Side-chain changes in a minibinder for sirohydrochlorin cobaltochelatase

The target is sirohydrochlorin cobaltochelatase from Planctomycetota.

Target sequence: MTTDPTVGVVLVDHGSRREESNAMLLEVAAMFAQSSPYTIIEPAHMELAEPTLQTAFDRCIARGAEQIVVHPYFLLPGNHSREDIPRLAAEAAARRPDVPYVVTEPLGLHPLLGQVIRDRIAAALAENS

Starting binder sequence: SERAILRRAARILRERFGLNAAVFGPDKVPESELPSLRSEFARLGRVKARRRGVPFDEADYTQ

The two are predicted to dock like this:
């Protein structure tokens, strides 16, 4: 039996002044935890709300993460996903250089998002019928 | 204690709103992070209560 390094997943969005948006990221993290093999999943916001990316890193490590995967929970690539998140992740990781990390692509172009789009369209059409 | 408050908040989120907040590890988060996590659970509870049109009781998340 082999033991893979324990992964901590950080789901990070921009952050919002709107409480509902920030709460939804926590719901996304809880949903993902229930349908995935990852047991350490922490939300983070780039700005405007707690927890920060630094806090999420610290929580992952405290919970036993041996490596961290940062997923920018953005629809499309842009300055935040290509520049800001990698910079903030590097700053957070500097406190524990012994814990490796990577930053993934955002949601972007993916076949499963097509199914989400179809579901949203169908629901809206049904509501207006 | 802070951890007991968090465990209660996670139970309430699960029982009232179907949200498994226990996955965020209230027993495993360091002491210094407990107030922040409690605030996050309260935010979620407040948003869900508002969306369902039911009262929000802050004591559920602070005591």
């Amino acid at each position: 039996m082999t033991t893979d390094p324990t992964v901590g997943v950080v789901l990070v969005d921009h952050g919002s002044r709107r409480e509902e948006s920030n709460a939804m990221l926590l719901e996304v993290a809880a949903m993902f935890a229930q349908s995935s093999p990852y047991t350490i999943i922490e939300p983070a916001h780039m700005e405007l709300a707690e927890p920060t990316l630094q806090t999420a890193f610290d929580r992952c490590i405290a919970r036993g993460a041996e490596q961290i995967v940062v997923h920018p929970y953005f629809l499309l690539p842009g300055n935040h996903s290509r520049e800001d998140i990698p910079r903030l992740a590097a700053e957070a990781a500097a406190r524990r250089p012994d814990v490796p990390y990577v930053v993934t692509e955002p949601l972007g172009l993916h076949p499963l998002l097509g199914q989400v789009i179809r579901d949203r369209i169908a629901a809206a059409l049904a509501e207006n019928s | 204690s802070e951890r007991a408050i968090l465990r209660r908040a996670a139970r309430i989120l699960r029982e009232r709103f179907g949200l498994n907040a226990a996955v965020f590890g209230p027993d495993k988060v360091p002491e210094s992070e407990l107030p922040s996590l409690r605030s996050e659970f309260a935010r979620l509870g407040r948003v869900k209560a508002r969306r369902r049109g039911v009262p929000f009781d802050e004591a559920d998340y602070t005591q």

All structures and binding outcomes here are computed predictions, not laboratory measurements.

Problem: The starting binder is the first incumbent. What does the loop mutation Asn20Phe do to it?

Solution: Predicted binding is reduced. Asn20 only grazes the target's Ala30 and Gln34. The variant cannot be placed reliably, so it is only a guess that a large nonpolar ring suits this edge poorly.

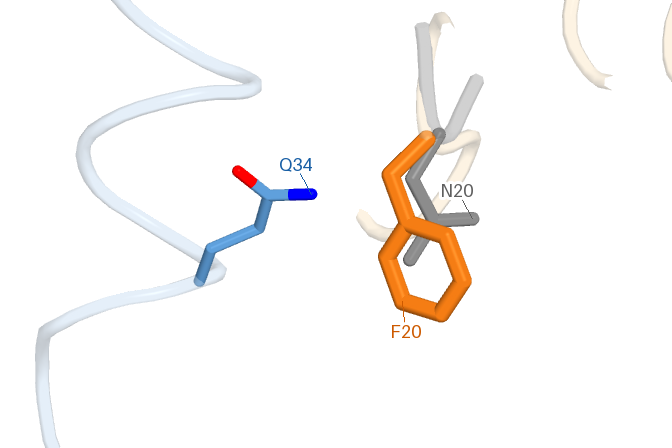
Asn20Phe beside target Gln34, with the old side chain gray, the new one orange and the target's residues blue. Here and below, any dashes link polar atoms that lie close in one sampled model; the description keeps to bonds found in a majority of the models.

Problem: How does Glu33Asn, in the binder's second helix, fare?

Solution: It is computed to be unfavorable. Glu33 lies against target Arg59 and forms a salt bridge with it. The variant's position is uncertain, but a shorter, neutral asparagine cannot keep that charge pairing.

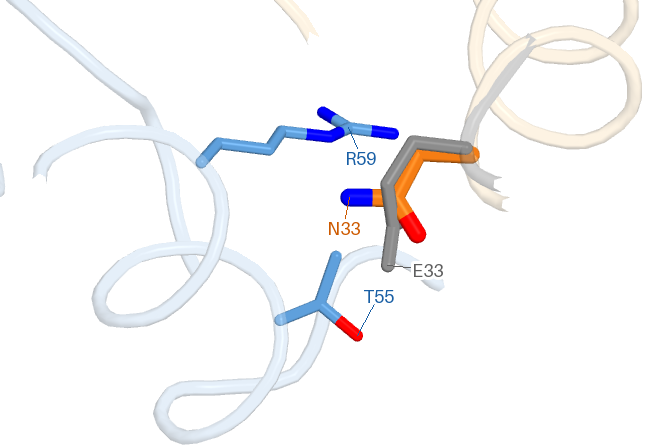
Glu33Asn overlaid on the incumbent's pose, with target Thr55 and Arg59.

Problem: What if Phe24Arg in the loop accompanies Arg46Leu in the second helix?

Solution: The variant is a poorer predicted binder. Phe24 nestles among the target's Leu26, Ala29, Ala30 and Pro43, while Arg46 pairs with target Glu19. Putting charge in a nonpolar patch or removing a salt bridge could each hurt; no dependable structure emerges, and the effects cannot be separated.

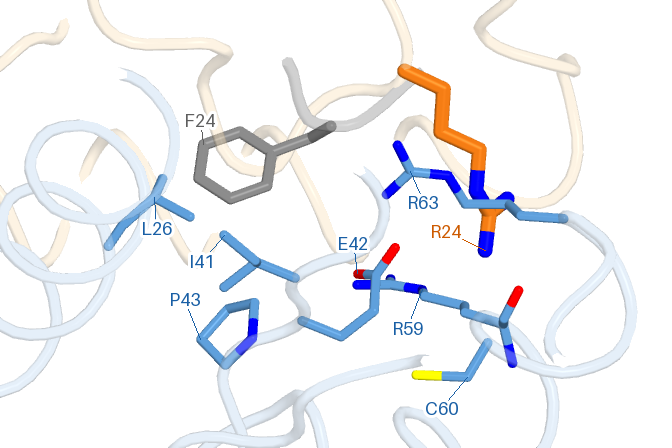
Phe24Arg overlaid on the incumbent's pose, with target residues including Leu26 and Pro43.

Problem: What follows from Gly25Asp in the loop?

Solution: A predicted loss follows. Gly25 only brushes target Arg63. Aspartate might seem a natural partner for it, but the variant finds no convincing placement. Perhaps the loop needs glycine's backbone freedom.

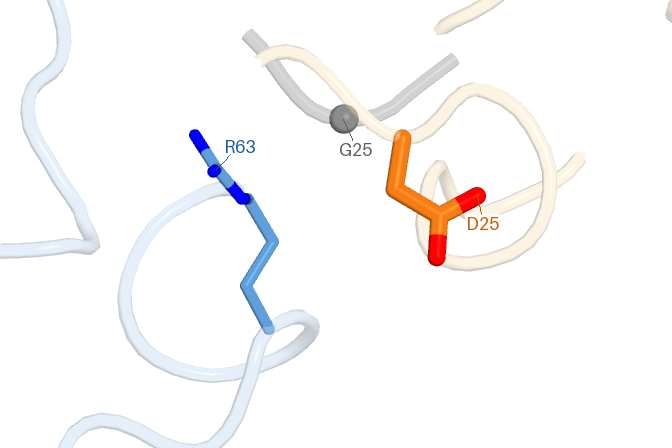
Gly25Asp overlaid on the incumbent's pose, with target Arg63.

Problem: How does Phe24Glu compare with the incumbent?

Solution: It is inferior by the score. The ring that covers the target's nonpolar patch around Leu26 gives way to a carboxylate, which is probably costly to bury. The new contacts cannot be assigned.

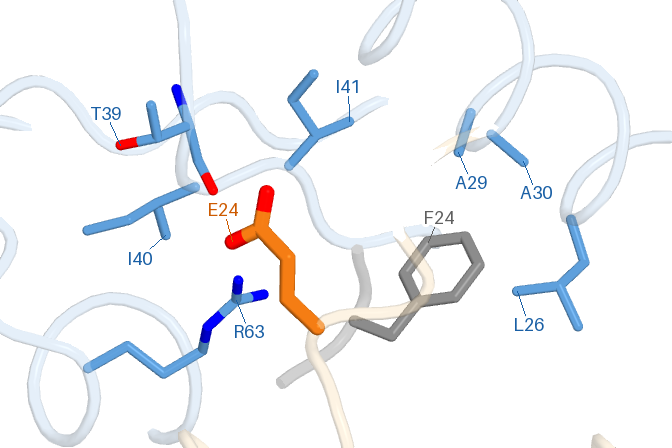
Phe24Glu overlaid on the incumbent's pose, with target residues including Leu26, Ala29 and Ala30.

Problem: What does Arg51Pro do in the second helix?

Solution: It reduces predicted binding. Arg51 forms a salt bridge with target Glu20. Proline removes the charge and tends to disrupt helices; with the variant's placement in doubt, either could be responsible.

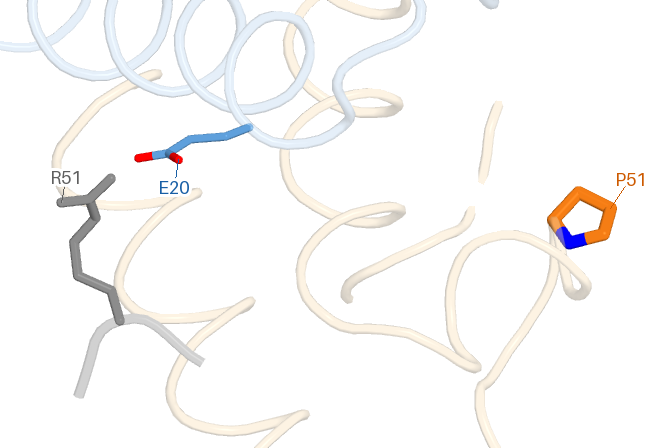
Arg51Pro overlaid on the incumbent's pose, with target Glu20.

Problem: And if that helix takes Lys48Asn and Arg51Phe together?

Solution: The pair is computed to be unfavorable. Lys48 and Arg51 form salt bridges with the target's Glu27 and Glu20, respectively. Losing both positive charges beside this acidic surface may be the cause, though the variant yields no trustworthy complex.

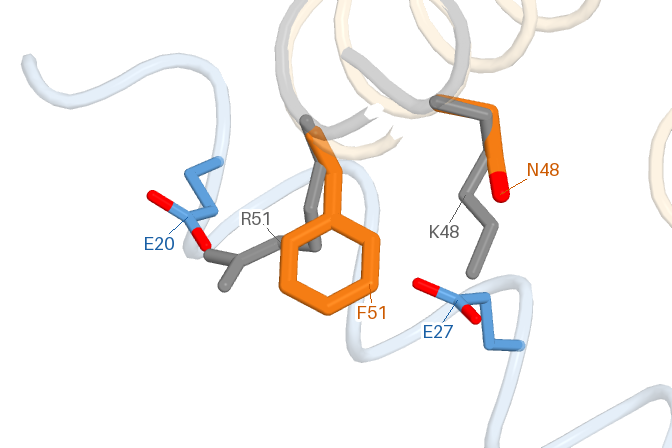
Lys48Asn and Arg51Phe overlaid on the incumbent's pose, with target Glu20 and Glu27.

Problem: What comes of Val29Leu in the loop?

Solution: Predicted binding is greatly improved, and this variant becomes the incumbent. Val29 scarcely reaches target Arg63, whereas Leu29 rests against both Arg59 and Arg63. The longer side chain plausibly covers the hydrocarbon stems of these arginines. Elsewhere, binder Arg43 loses its contact with target Ala23.

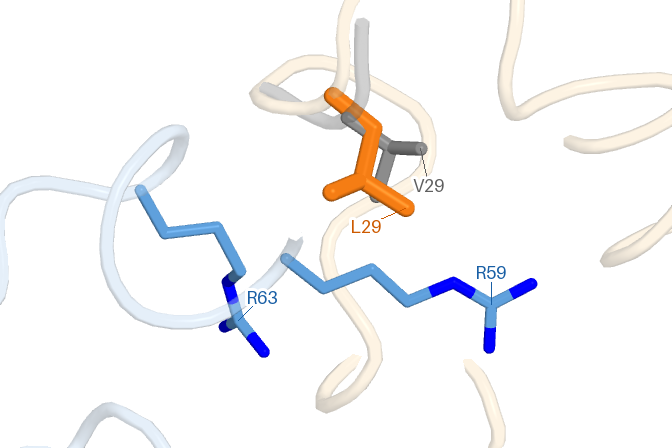
Val29Leu with target Arg59 and Arg63.

Problem: With Leu29 in place, how does Arg46Lys in the second helix fare?

Solution: It gives a poorer predicted binder. Both residues form a salt bridge with target Glu19, so the contacts do not explain the difference.

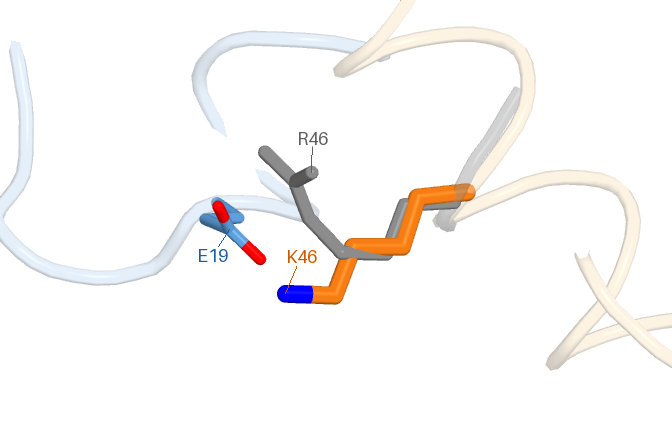
Arg46Lys with target Glu19.

Problem: What is the effect of Leu19His in the loop?

Solution: The result is a predicted loss. Histidine touches target Glu27, as leucine does. A polar ring may fit less well than an aliphatic group, but the contacts do not settle it.

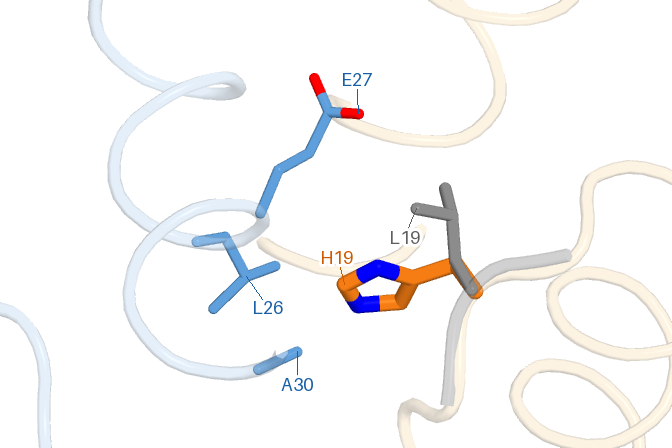
Leu19His with target Leu26, Glu27 and Ala30.

Problem: Where does the loop mutation Leu29Asp rank?

Solution: It is far inferior by the score. Leucine's packing against target Arg59 and Arg63 is replaced by no clear binding arrangement. Despite their positive charge, these arginines seem to favor nonpolar bulk here over a short acid.

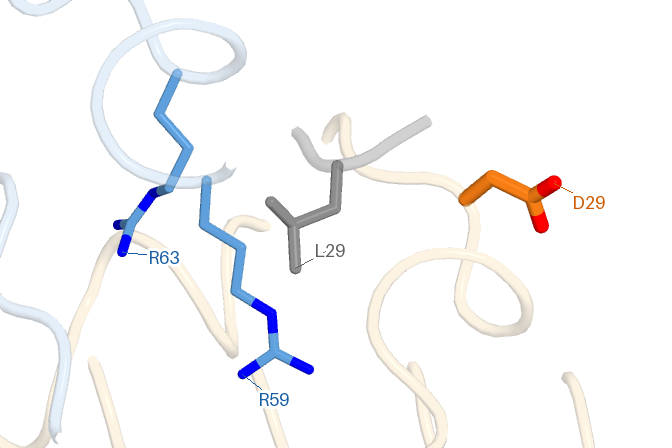
Leu29Asp overlaid on the incumbent's pose, with target Arg59 and Arg63.

Problem: What happens when Phe24Tyr adds a hydroxyl to the loop?

Solution: Predicted binding is reduced. Tyr24 keeps the contacts with target Leu26, Ala29 and Pro43 and makes a hydrogen bond to the Leu26 backbone, but loses Ala30. The new bond may not repay the altered packing.

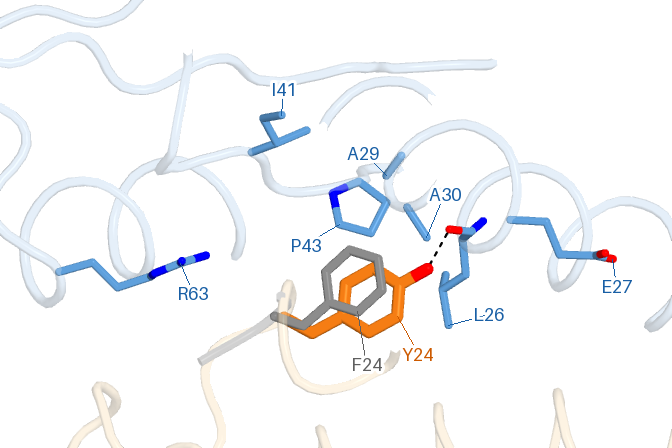
Phe24Tyr with target residues including Leu26, Ala29, Ala30 and Pro43.

Problem: How does Arg43Asn in the second helix compare?

Solution: Predicted binding is essentially unchanged, and the incumbent stays. Arg43 lies along target Glu19 and Asn22 and hydrogen-bonds to the Glu50 backbone; Asn43 merely skims Glu19 and Ala23. The arginine's contacts apparently contribute little overall.

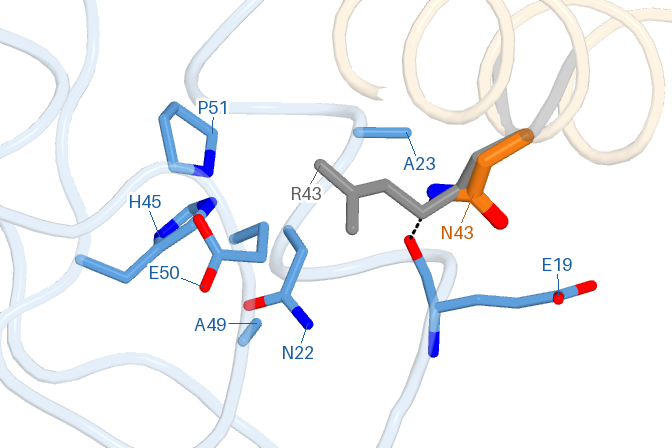
Arg43Asn with target residues including Glu19, Asn22, Ala23 and Glu50.

Problem: What does Lys28Tyr do in the loop?

Solution: It is computed to be unfavorable. Lys28 hardly meets target Ala62 and Arg63. Tyr28 settles against Arg63, but binder Val23 loses its contact with target Ala30, suggesting that the ring disturbs nearby packing.

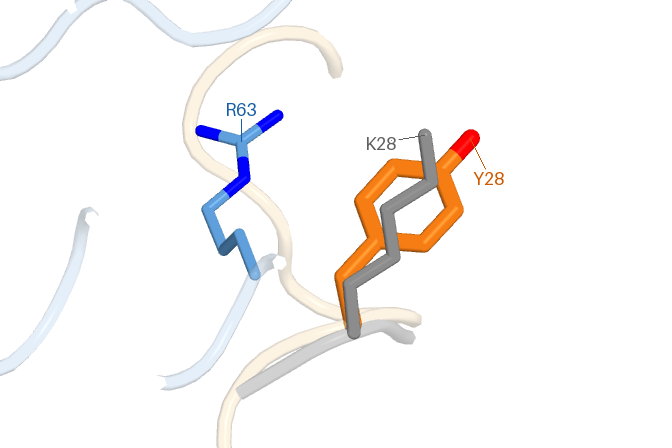
Lys28Tyr with target Arg63.

Problem: What if the loop takes both Asn20Tyr and Phe24Trp?

Solution: The predicted loss is large. Asn20 sits lightly by target Ala30 and Gln34, and Phe24 occupies the nonpolar patch; neither new ring can be located with confidence. Tryptophan may be too bulky, but position 20 has also fared poorly with a ring, so either could be at fault.

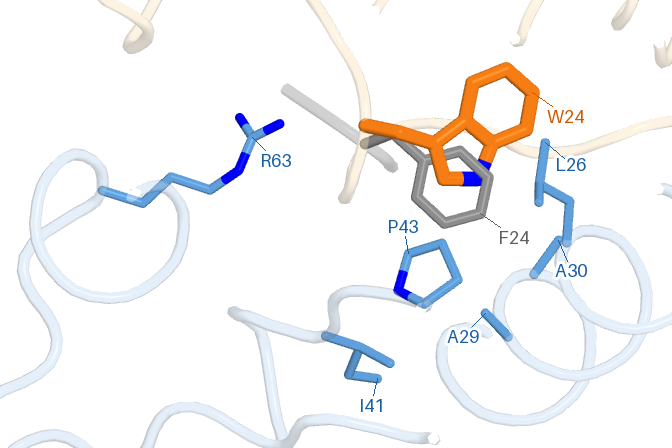
Phe24Trp with target residues including Leu26, Ala29, Ala30 and Pro43.

Problem: Where does the loop mutation Leu19Val rank?

Solution: It is superior by the score and is carried forward. Valine, like leucine, leans on target Glu27. The smaller aliphatic group may suit the loop's shape, though the contacts reveal no reason.

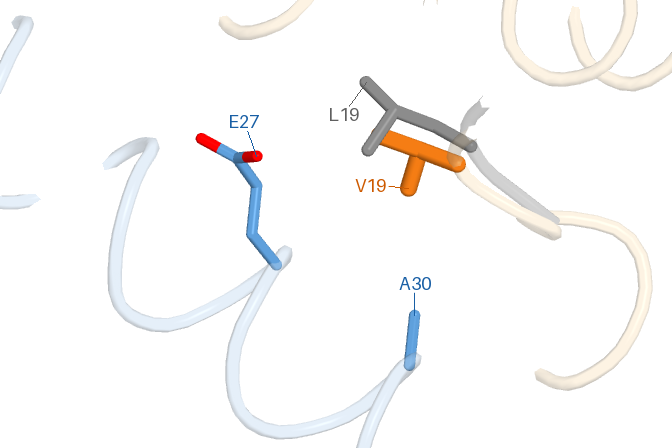
Leu19Val with target Glu27 and Ala30.

Problem: How do Val47Arg and Lys48Glu fare together in the second helix?

Solution: They make a much poorer predicted binder. Val47 fits against the target's Glu19, Glu20 and Ala23, and Lys48 pairs with its Glu27. Arginine could crowd the first site and glutamate could repel Glu27, but the variant's geometry is too uncertain to tell.

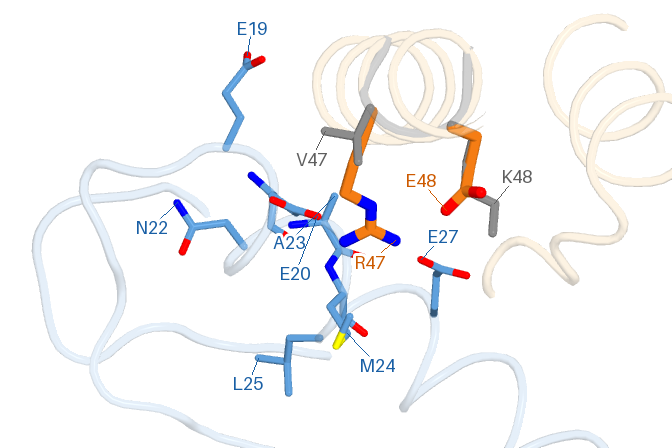
Val47Arg and Lys48Glu overlaid on the incumbent's pose, with target residues including Glu19, Glu20, Ala23 and Glu27.

Problem: What about Arg43Ser with Lys48Leu, in the same helix?

Solution: This is a predicted gain, and the variant becomes the incumbent. Ser43 gives up arginine's contacts with target Asn22 and Glu50 but stays against Glu19 and hydrogen-bonds to it. Leu48 only grazes target Glu27, which now forms its salt bridge with binder Arg51. Binder Arg46 gains packing against Glu19, while binder Val19 and Asn20 lose their packing with target Glu27 and Gln34, respectively. The helix may sit better on the acidic surface, but neither mutation can be credited alone.

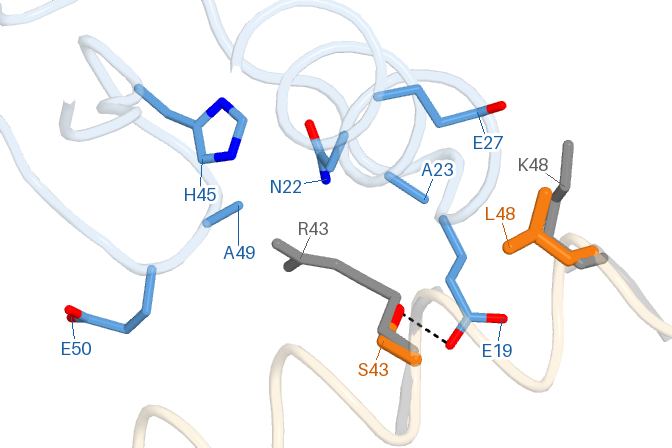
Arg43Ser and Lys48Leu with target residues including Glu19, Asn22, Glu27 and Glu50.

The best design overall carries Leu19Val, Val29Leu, Arg43Ser and Lys48Leu. It is a far better predicted binder than the start, and its interface is modelled with confidence.

Final binder sequence: SERAILRRAARILRERFGVNAAVFGPDKLPESELPSLRSEFASLGRVLARRRGVPFDEADYTQ

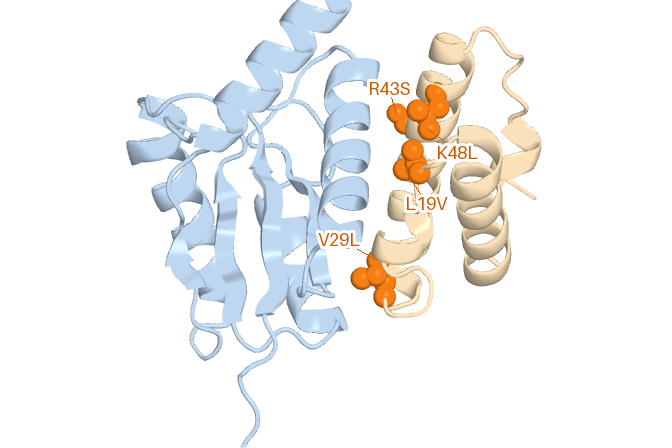
The final complex, with the target pale blue, the binder pale orange and side chains that differ from the start as orange spheres.

What, then, does this target want? In the binder's loop, the predictions favor nonpolar side chains of well-matched size: Phe24 on the target's Leu26, Ala29, Ala30 and Pro43, and Leu29 against its Arg59 and Arg63. Binder Val23 and Pro30 extend this packing, though neither is varied. Position 19 does better with valine than with leucine or histidine.

Along the second helix, the predictions favor complementary charges flanking the nonpolar Leu44 and Val47. The binder's acidic Glu33 and Glu40, joined by Ser36, engage target Arg59. Its Arg46 and Arg50 pair with target Glu19, and its Arg51 with target Glu27. Position 43 can be small and polar, and leucine serves at 48, at least alongside Ser43.

The predictions disfavor charge or a hydroxyl at binder position 24, aspartate at 25 or 29, aromatic rings at 20 or 28, asparagine at 33, lysine at 46, proline at 51, and Arg47 combined with Glu48.